The target is an HTH hxlR-type domain-containing protein from Actinomycetes: MRVPLAGITAKVLAESLRSMEQDGAVVRTEYAENPPRVEYALTPLGRTLLGPMDAMCDWSRENLGSLLAARLEYERAER

The starting design is an 88-residue minibinder: PSKAMKELILAFIAEAEKMAKKKGGSPAAGVAIRLLYALYLASDEFSDEQYLDRLEPFVDMLIVLLGEEPFKKIKERVEKMKKEVAAQ

In silico complex, binder last:
């Protein structure tokens, strides 16, 4: 399950993906083609990131309205 | 997921990276970028609808926590694509 990357600057992609590669969350494979092709895939460790992703989405659906309401009330009280 | 959905996720990552660079590093943006990359790299496992179910609340959270302006256009694209998927 390897995905080639397009549409993002090489510098921006390299910094974030290099960090994930250093942490063992992705594996990078370079193919000797012209131009060279690079693919990234999630490791088993990297796939565990979908758990926190889903948890944050659940929290957002349940709580962001309350958080915004509290923030607006605080700002109104500070005026 | 569709080509349009993959492009949307990559655009979202690009905006988060810009924000991280402008502030001299943002731990919250760094976490968000990693989660979005994990979603993108798992792309063959999800339909467009399943992707939107994750992207919409995640964008909403980032707008609240990090500010609307960097992600305003991303939010608009998510809403447009949600309508397109619902019309199928």
């Amino acid at each position: 399950m390897r995905v080639p990357l397009a549409g993002i600057t090489a510098k921006v992609l390299a910094e974030s993906l290099r960090s994930m590669e250093q942490d063992g969350a992705v594996v990078r494979t370079e193919y000797a083609e012209n131009p060279p092709r690079v693919e990234y895939a999630l490791t088993p460790l990297g796939r565990t990131l979908l758990g926190p992703m889903d948890a944050m989405c659940d929290w957002s659906r349940e709580n962001l309205g309350s958080l915004l309401a509290a923030r607006l009330e605080y700002e109104r009280a500070e005026r | 997921p569709s080509k349009a959905m993959k492009e949307l996720i990559l655009a979202f990552i690009a905006e988060a990276e810009k924000m991280a660079k402008k502030k001299g590093g943002s731990p919250a943006a760094g976490v968000a970028i990693r989660l979005l990359y994990a979603l993108y790299l798992a792309s063959d496992e999800f339909s467009d609808e399943q992707y939107l179910d994750r992207l919409e609340p995640f964008v909403d959270m980032l707008i609240v926590l990090l500010g609307e302006e960097p992600f305003k256009k991303i939010k608009e694209r998510v809403e447009k694509m949600k309508k397109e998927v619902a019309a199928q």

The site is mostly helical, with a hydrophobic middle and polar edges. Binder helix 1 meets the target around V12 and S16, helix 2 lies across target M20, L42, L49 and M53, and helix 3 follows the target from M53 to R71. All structures and outcomes here are computed, and none has been confirmed by experiment.

## Trial 1: L41->I

L41->I, in binder helix 2, is predicted to be harmful. Leucine rests against target V3, Y40 and L42, while isoleucine trades V3 for A41. Both are hydrophobic, so the problem is probably shape: isoleucine branches closer to the backbone. The starting design remains the incumbent.

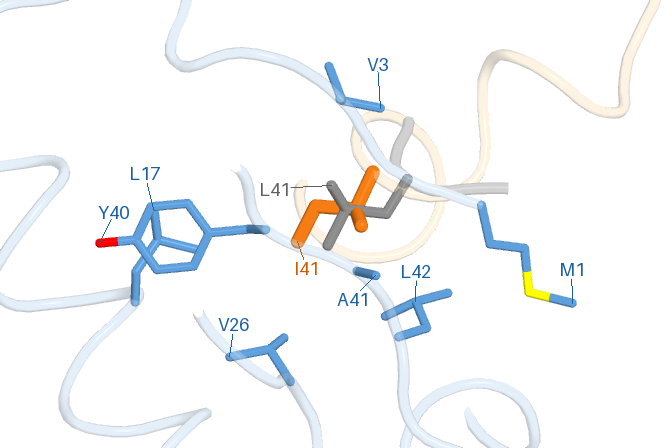
Binder L41->I near target V3, Y40, A41 and L42, with the old side chain gray, the new one orange and target residues blue. Only one of the repeated predictions is pictured each time, with dashes for its possible hydrogen bonds; the discussion ignores those that don't recur across predictions.

## Trial 2: I13->Y

With I13->Y in helix 1, predicted binding is weaker. Isoleucine has no consistent target partner. Tyrosine reaches target L13, but elsewhere binder Y40 loses target L5. The bulky ring may shift how the binder sits, costing more than its new contact returns.

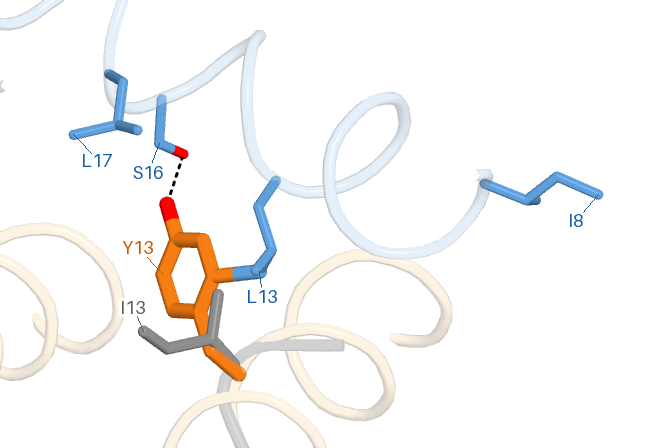
Binder I13->Y beside target I8, L13, S16 and L17.

## Trial 3: A38->V

Computed binding goes up with A38->V in helix 2. Alanine touches only target L49, whereas valine also reaches L42 and L50, apparently filling spare room among these leucines. Next door, binder L39 picks up target M53. This variant becomes the incumbent.

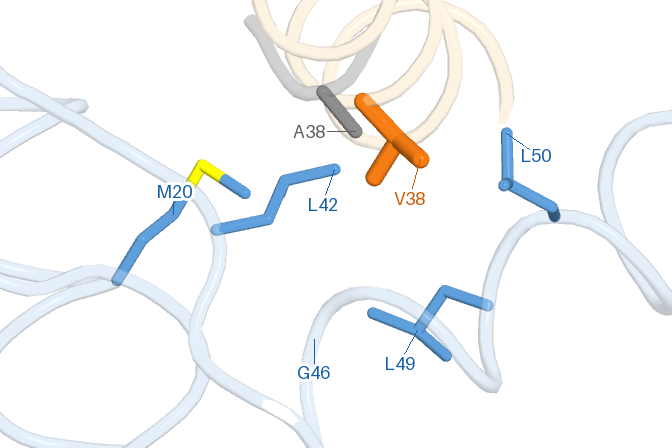
Binder A38->V among target L42, L49 and L50.

## Trial 4: M61->Y

M61->Y, in helix 3, is predicted to be harmless, with no clear gain. Methionine lies against target M56, W59 and S60. Tyrosine keeps the first two and exchanges S60 for L64 and L67, which looks like an even trade. The incumbent keeps methionine.

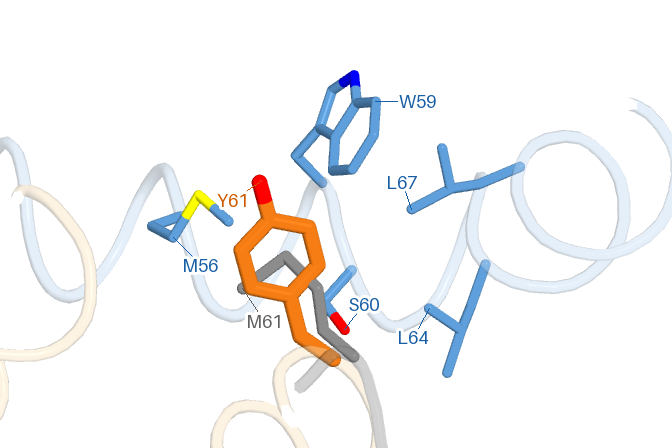
Binder M61->Y with target M56, W59, S60, L64 and L67.

## Trial 5: L65->V

The calculation disfavors L65->V in helix 3. The backbone hydrogen bond to target R71 survives, but the contact with target L67 disappears. Valine is probably too short to cover that hydrophobic side chain.

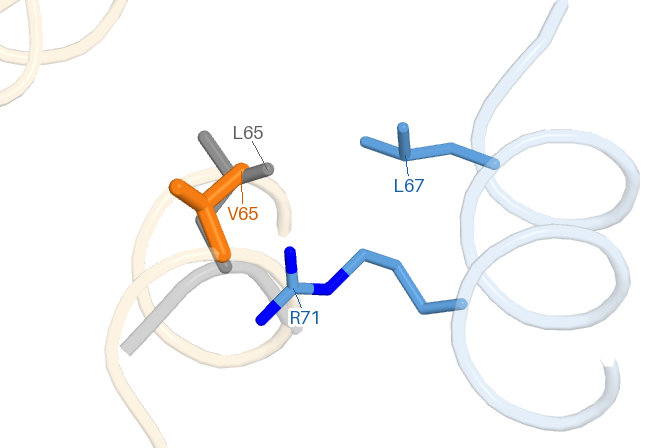
Binder L65->V near target L67 and R71.

## Trial 6: A42->W

A42->W, in helix 2, leaves computed binding about the same. Alanine touches target L50, and tryptophan adds L42 and R47. Binder S43 gains a hydrogen bond to target R47, while binder V38 loses target L50. Gains and losses may cancel, and alanine stays.

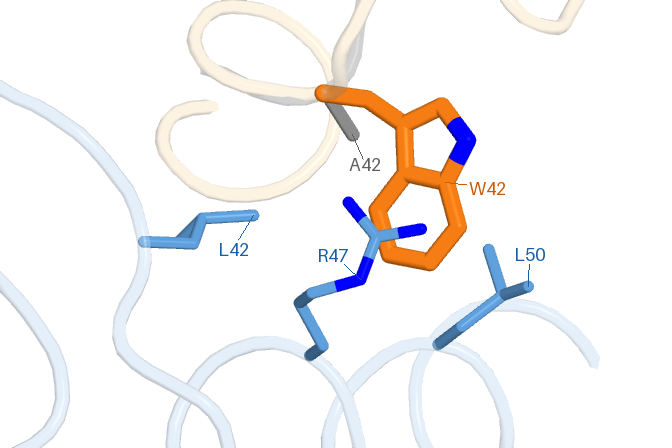
Binder A42->W beside target L42, R47 and L50.

## Trial 7: E17->N

Predicted binding is much weaker with E17->N in helix 1. Like glutamate, asparagine touches target V12 and hydrogen-bonds to S16, so the contacts do not explain the drop. The lost charge or shorter reach may matter.

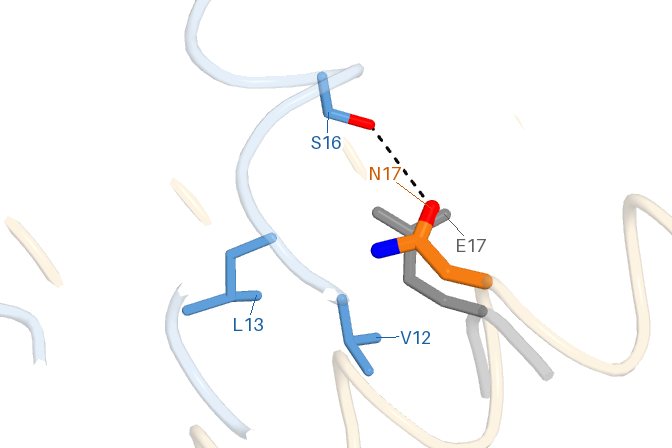
Binder E17->N with target V12, L13 and S16.

## Trial 8: Y37->V

Y37->V, in helix 2, is predicted to be harmful. The tyrosine spreads across target L13, S16, L17 and M20, and valine retains only M20. This face of the target helix seems to need a broad side chain to cover it.

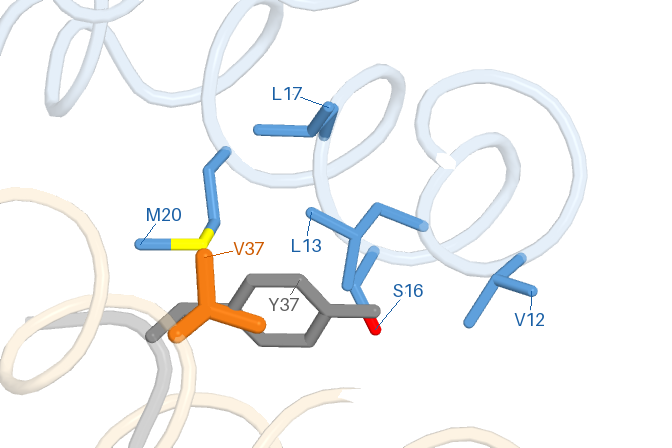
Binder Y37->V facing target L13, S16, L17 and M20.

## Trial 9: L41->R

Computed binding goes down sharply with L41->R in helix 2. Arginine keeps leucine's contacts with target Y40 and L42 and adds a hydrogen bond to the backbone of target Y40. That bond probably cannot repay the cost of moving a charge out of water and into hydrophobic surroundings.

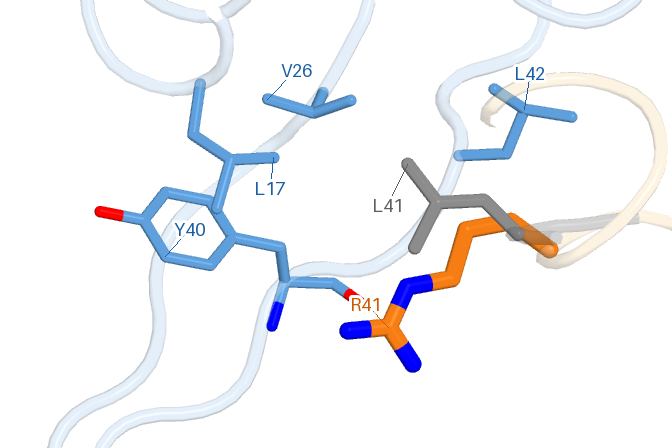
Binder L41->R among target L17, V26, Y40 and L42.

## Trial 10: E17->Q

The helix 1 mutation E17->Q is disfavored by the calculation. Glutamine gives up the hydrogen bond to target S16 and makes one to the backbone of target V12. Since it matches glutamate in length, reach alone seems insufficient here.

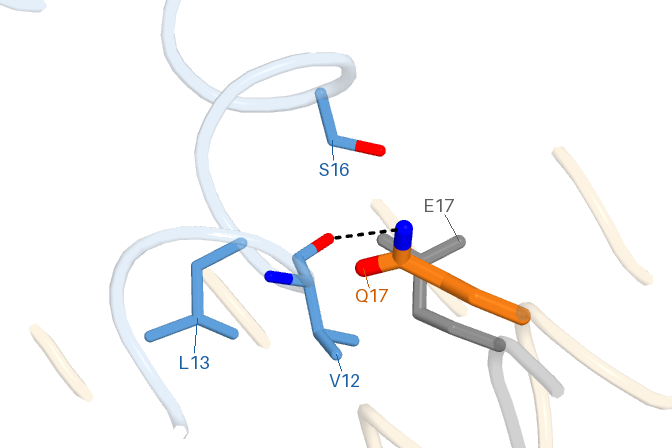
Binder E17->Q near target V12, L13 and S16.

## Trial 11: L41->F

With L41->F in helix 2, predicted binding is weaker. Phenylalanine retains target Y40 and L42 and adds V3, L17 and V26, yet the wider contact does not help. Alongside isoleucine and arginine, this suggests a pocket suited to both the shape and the nonpolar character of leucine.

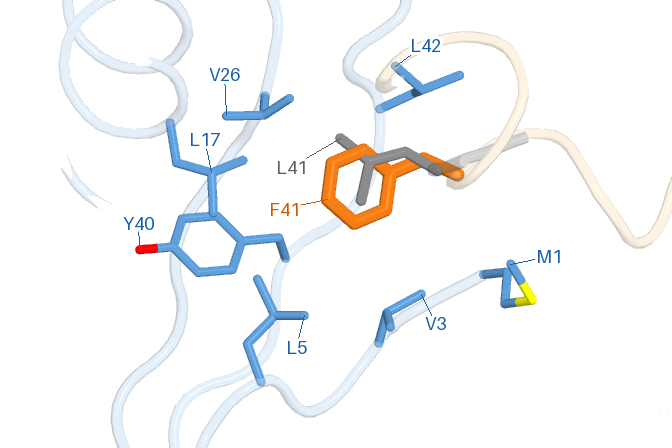
Binder L41->F among target V3, L17, V26, Y40 and L42.

## Trial 12: L39->Q

L39->Q, in helix 2, is predicted to be very harmful. Either residue touches target M53, but with glutamine, binder L35 loses target P52 and binder R54 loses target C57. A polar amide may be a poor partner for methionine and may unsettle the packing around it.

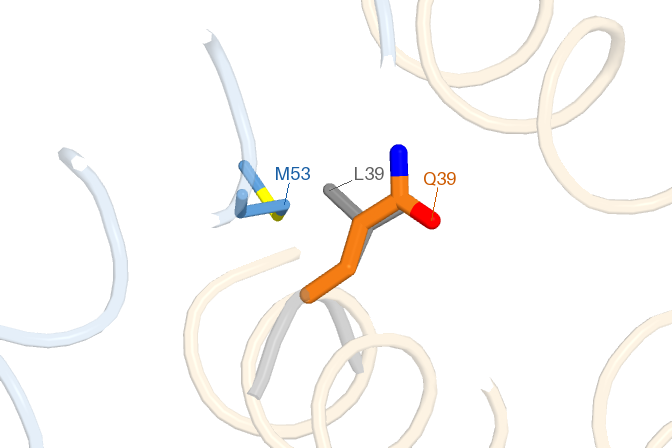
Binder L39->Q next to target M53.

## Trial 13: I9->G

The calculation favors I9->G in helix 1. Neither residue makes lasting contact with the target, and the only new contact is elsewhere, between binder D44 and target M1. The effect is presumably indirect, and its cause is unclear. The new incumbent carries G9 along with V38.

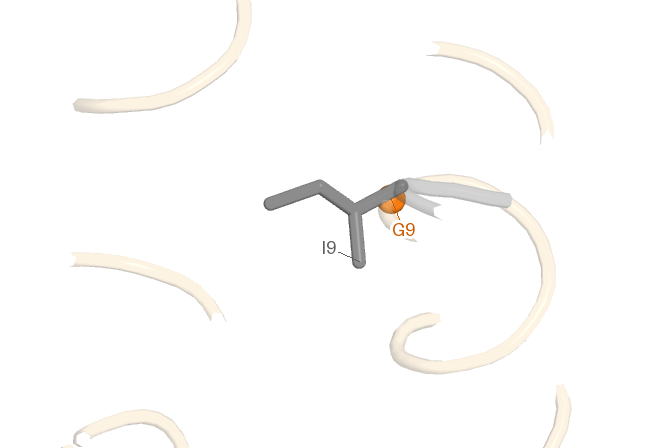
Binder I9->G, with no target residue close enough to show.

## Trial 14: E17->F

E17->F, in helix 1, sends computed binding down. Phenylalanine lies against target V12, E15 and S16 but cannot make glutamate's hydrogen bond to S16. Every replacement tried here removes the negative charge, which suggests that the carboxylate matters.

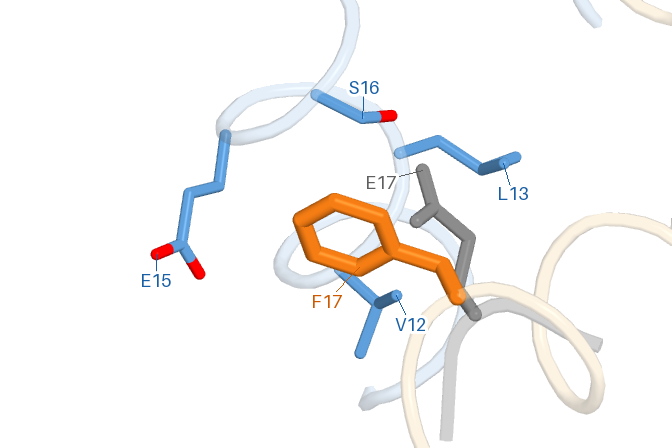
Binder E17->F beside target V12, E15 and S16.

## Trial 15: V38->M

Predicted binding is weaker with V38->M in helix 2. Methionine keeps target L42 and L49 and reaches M20 and G46, but lets go of L50. With alanine apparently too small and methionine perhaps too long and flexible, compact valine stays.

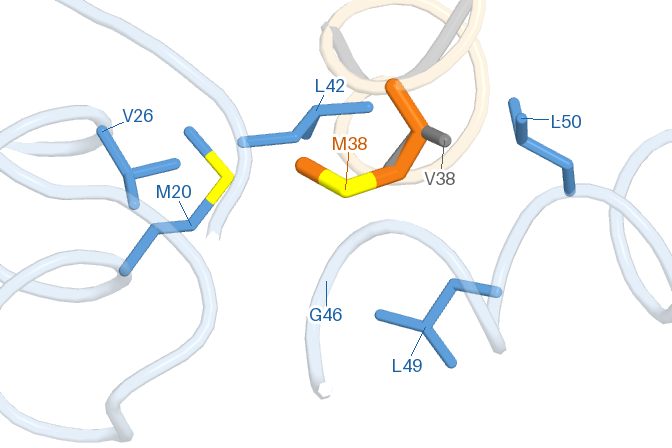
Binder V38->M among target M20, L42, G46, L49 and L50.

## Trial 16: R34->Y

R34->Y, in helix 2, is predicted to be helpful. Arginine touches target M20 and hydrogen-bonds to S19. Tyrosine keeps M20, adds L49 and hydrogen-bonds to D23 instead. A ring tipped with a hydroxyl plausibly suits this border between hydrophobic and polar surface, and the mutation is kept.

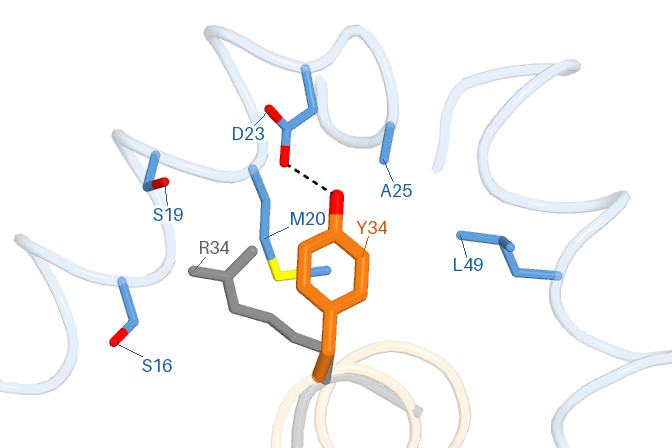
Binder R34->Y with target S19, M20, D23 and L49.

## The final design

The best design combines I9->G, R34->Y and A38->V, and its predicted binding is much stronger than that of the starting design.

Its sequence is: PSKAMKELGLAFIAEAEKMAKKKGGSPAAGVAIYLLYVLYLASDEFSDEQYLDRLEPFVDMLIVLLGEEPFKKIKERVEKMKKEVAAQ

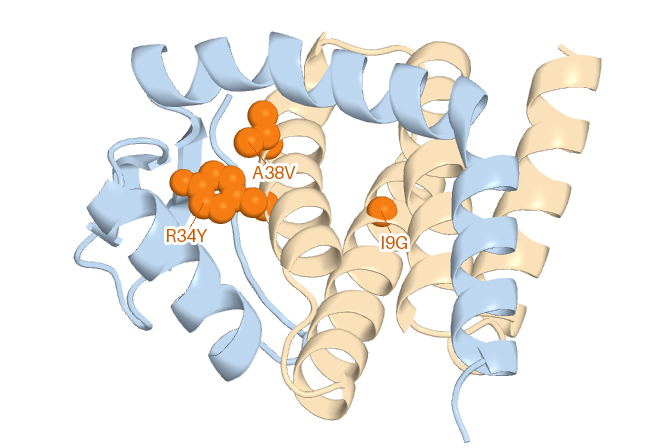
The final complex, with the target pale blue, the binder pale orange and the mutations I9->G, R34->Y and A38->V marked by orange spheres.

## What this target wants

The predictions favor a closely fitted hydrophobic face on binder helix 2. That means valine at 38 among target L42, L49 and L50, leucine at 39 against target M53, and leucine at 41 against target Y40 and L42. Tyrosine is preferred at 37, where it covers the target helix from L13 to M20, and at 34, where it combines packing with a hydrogen bond to target D23.

On the flanks, the calculation favors glutamate at binder position 17, facing target S16, and leucine at 65, reaching target L67. Binder K21, E45 and R54 form modelled salt bridges with target E15, R47 and D54, respectively, though no trial tests them. Glycine is favored at binder position 9 for no evident reason, and positions 42 and 61 accept the aromatics tried without benefit.

The changes most worth avoiding, by these predictions, are a polar or charged residue at binder position 39 or 41 and asparagine at 17. Shrinking binder Y37 or L65 is also disfavored, as is extra bulk at 13, at 41 or beyond valine at 38, even when the larger side chain touches more of the target.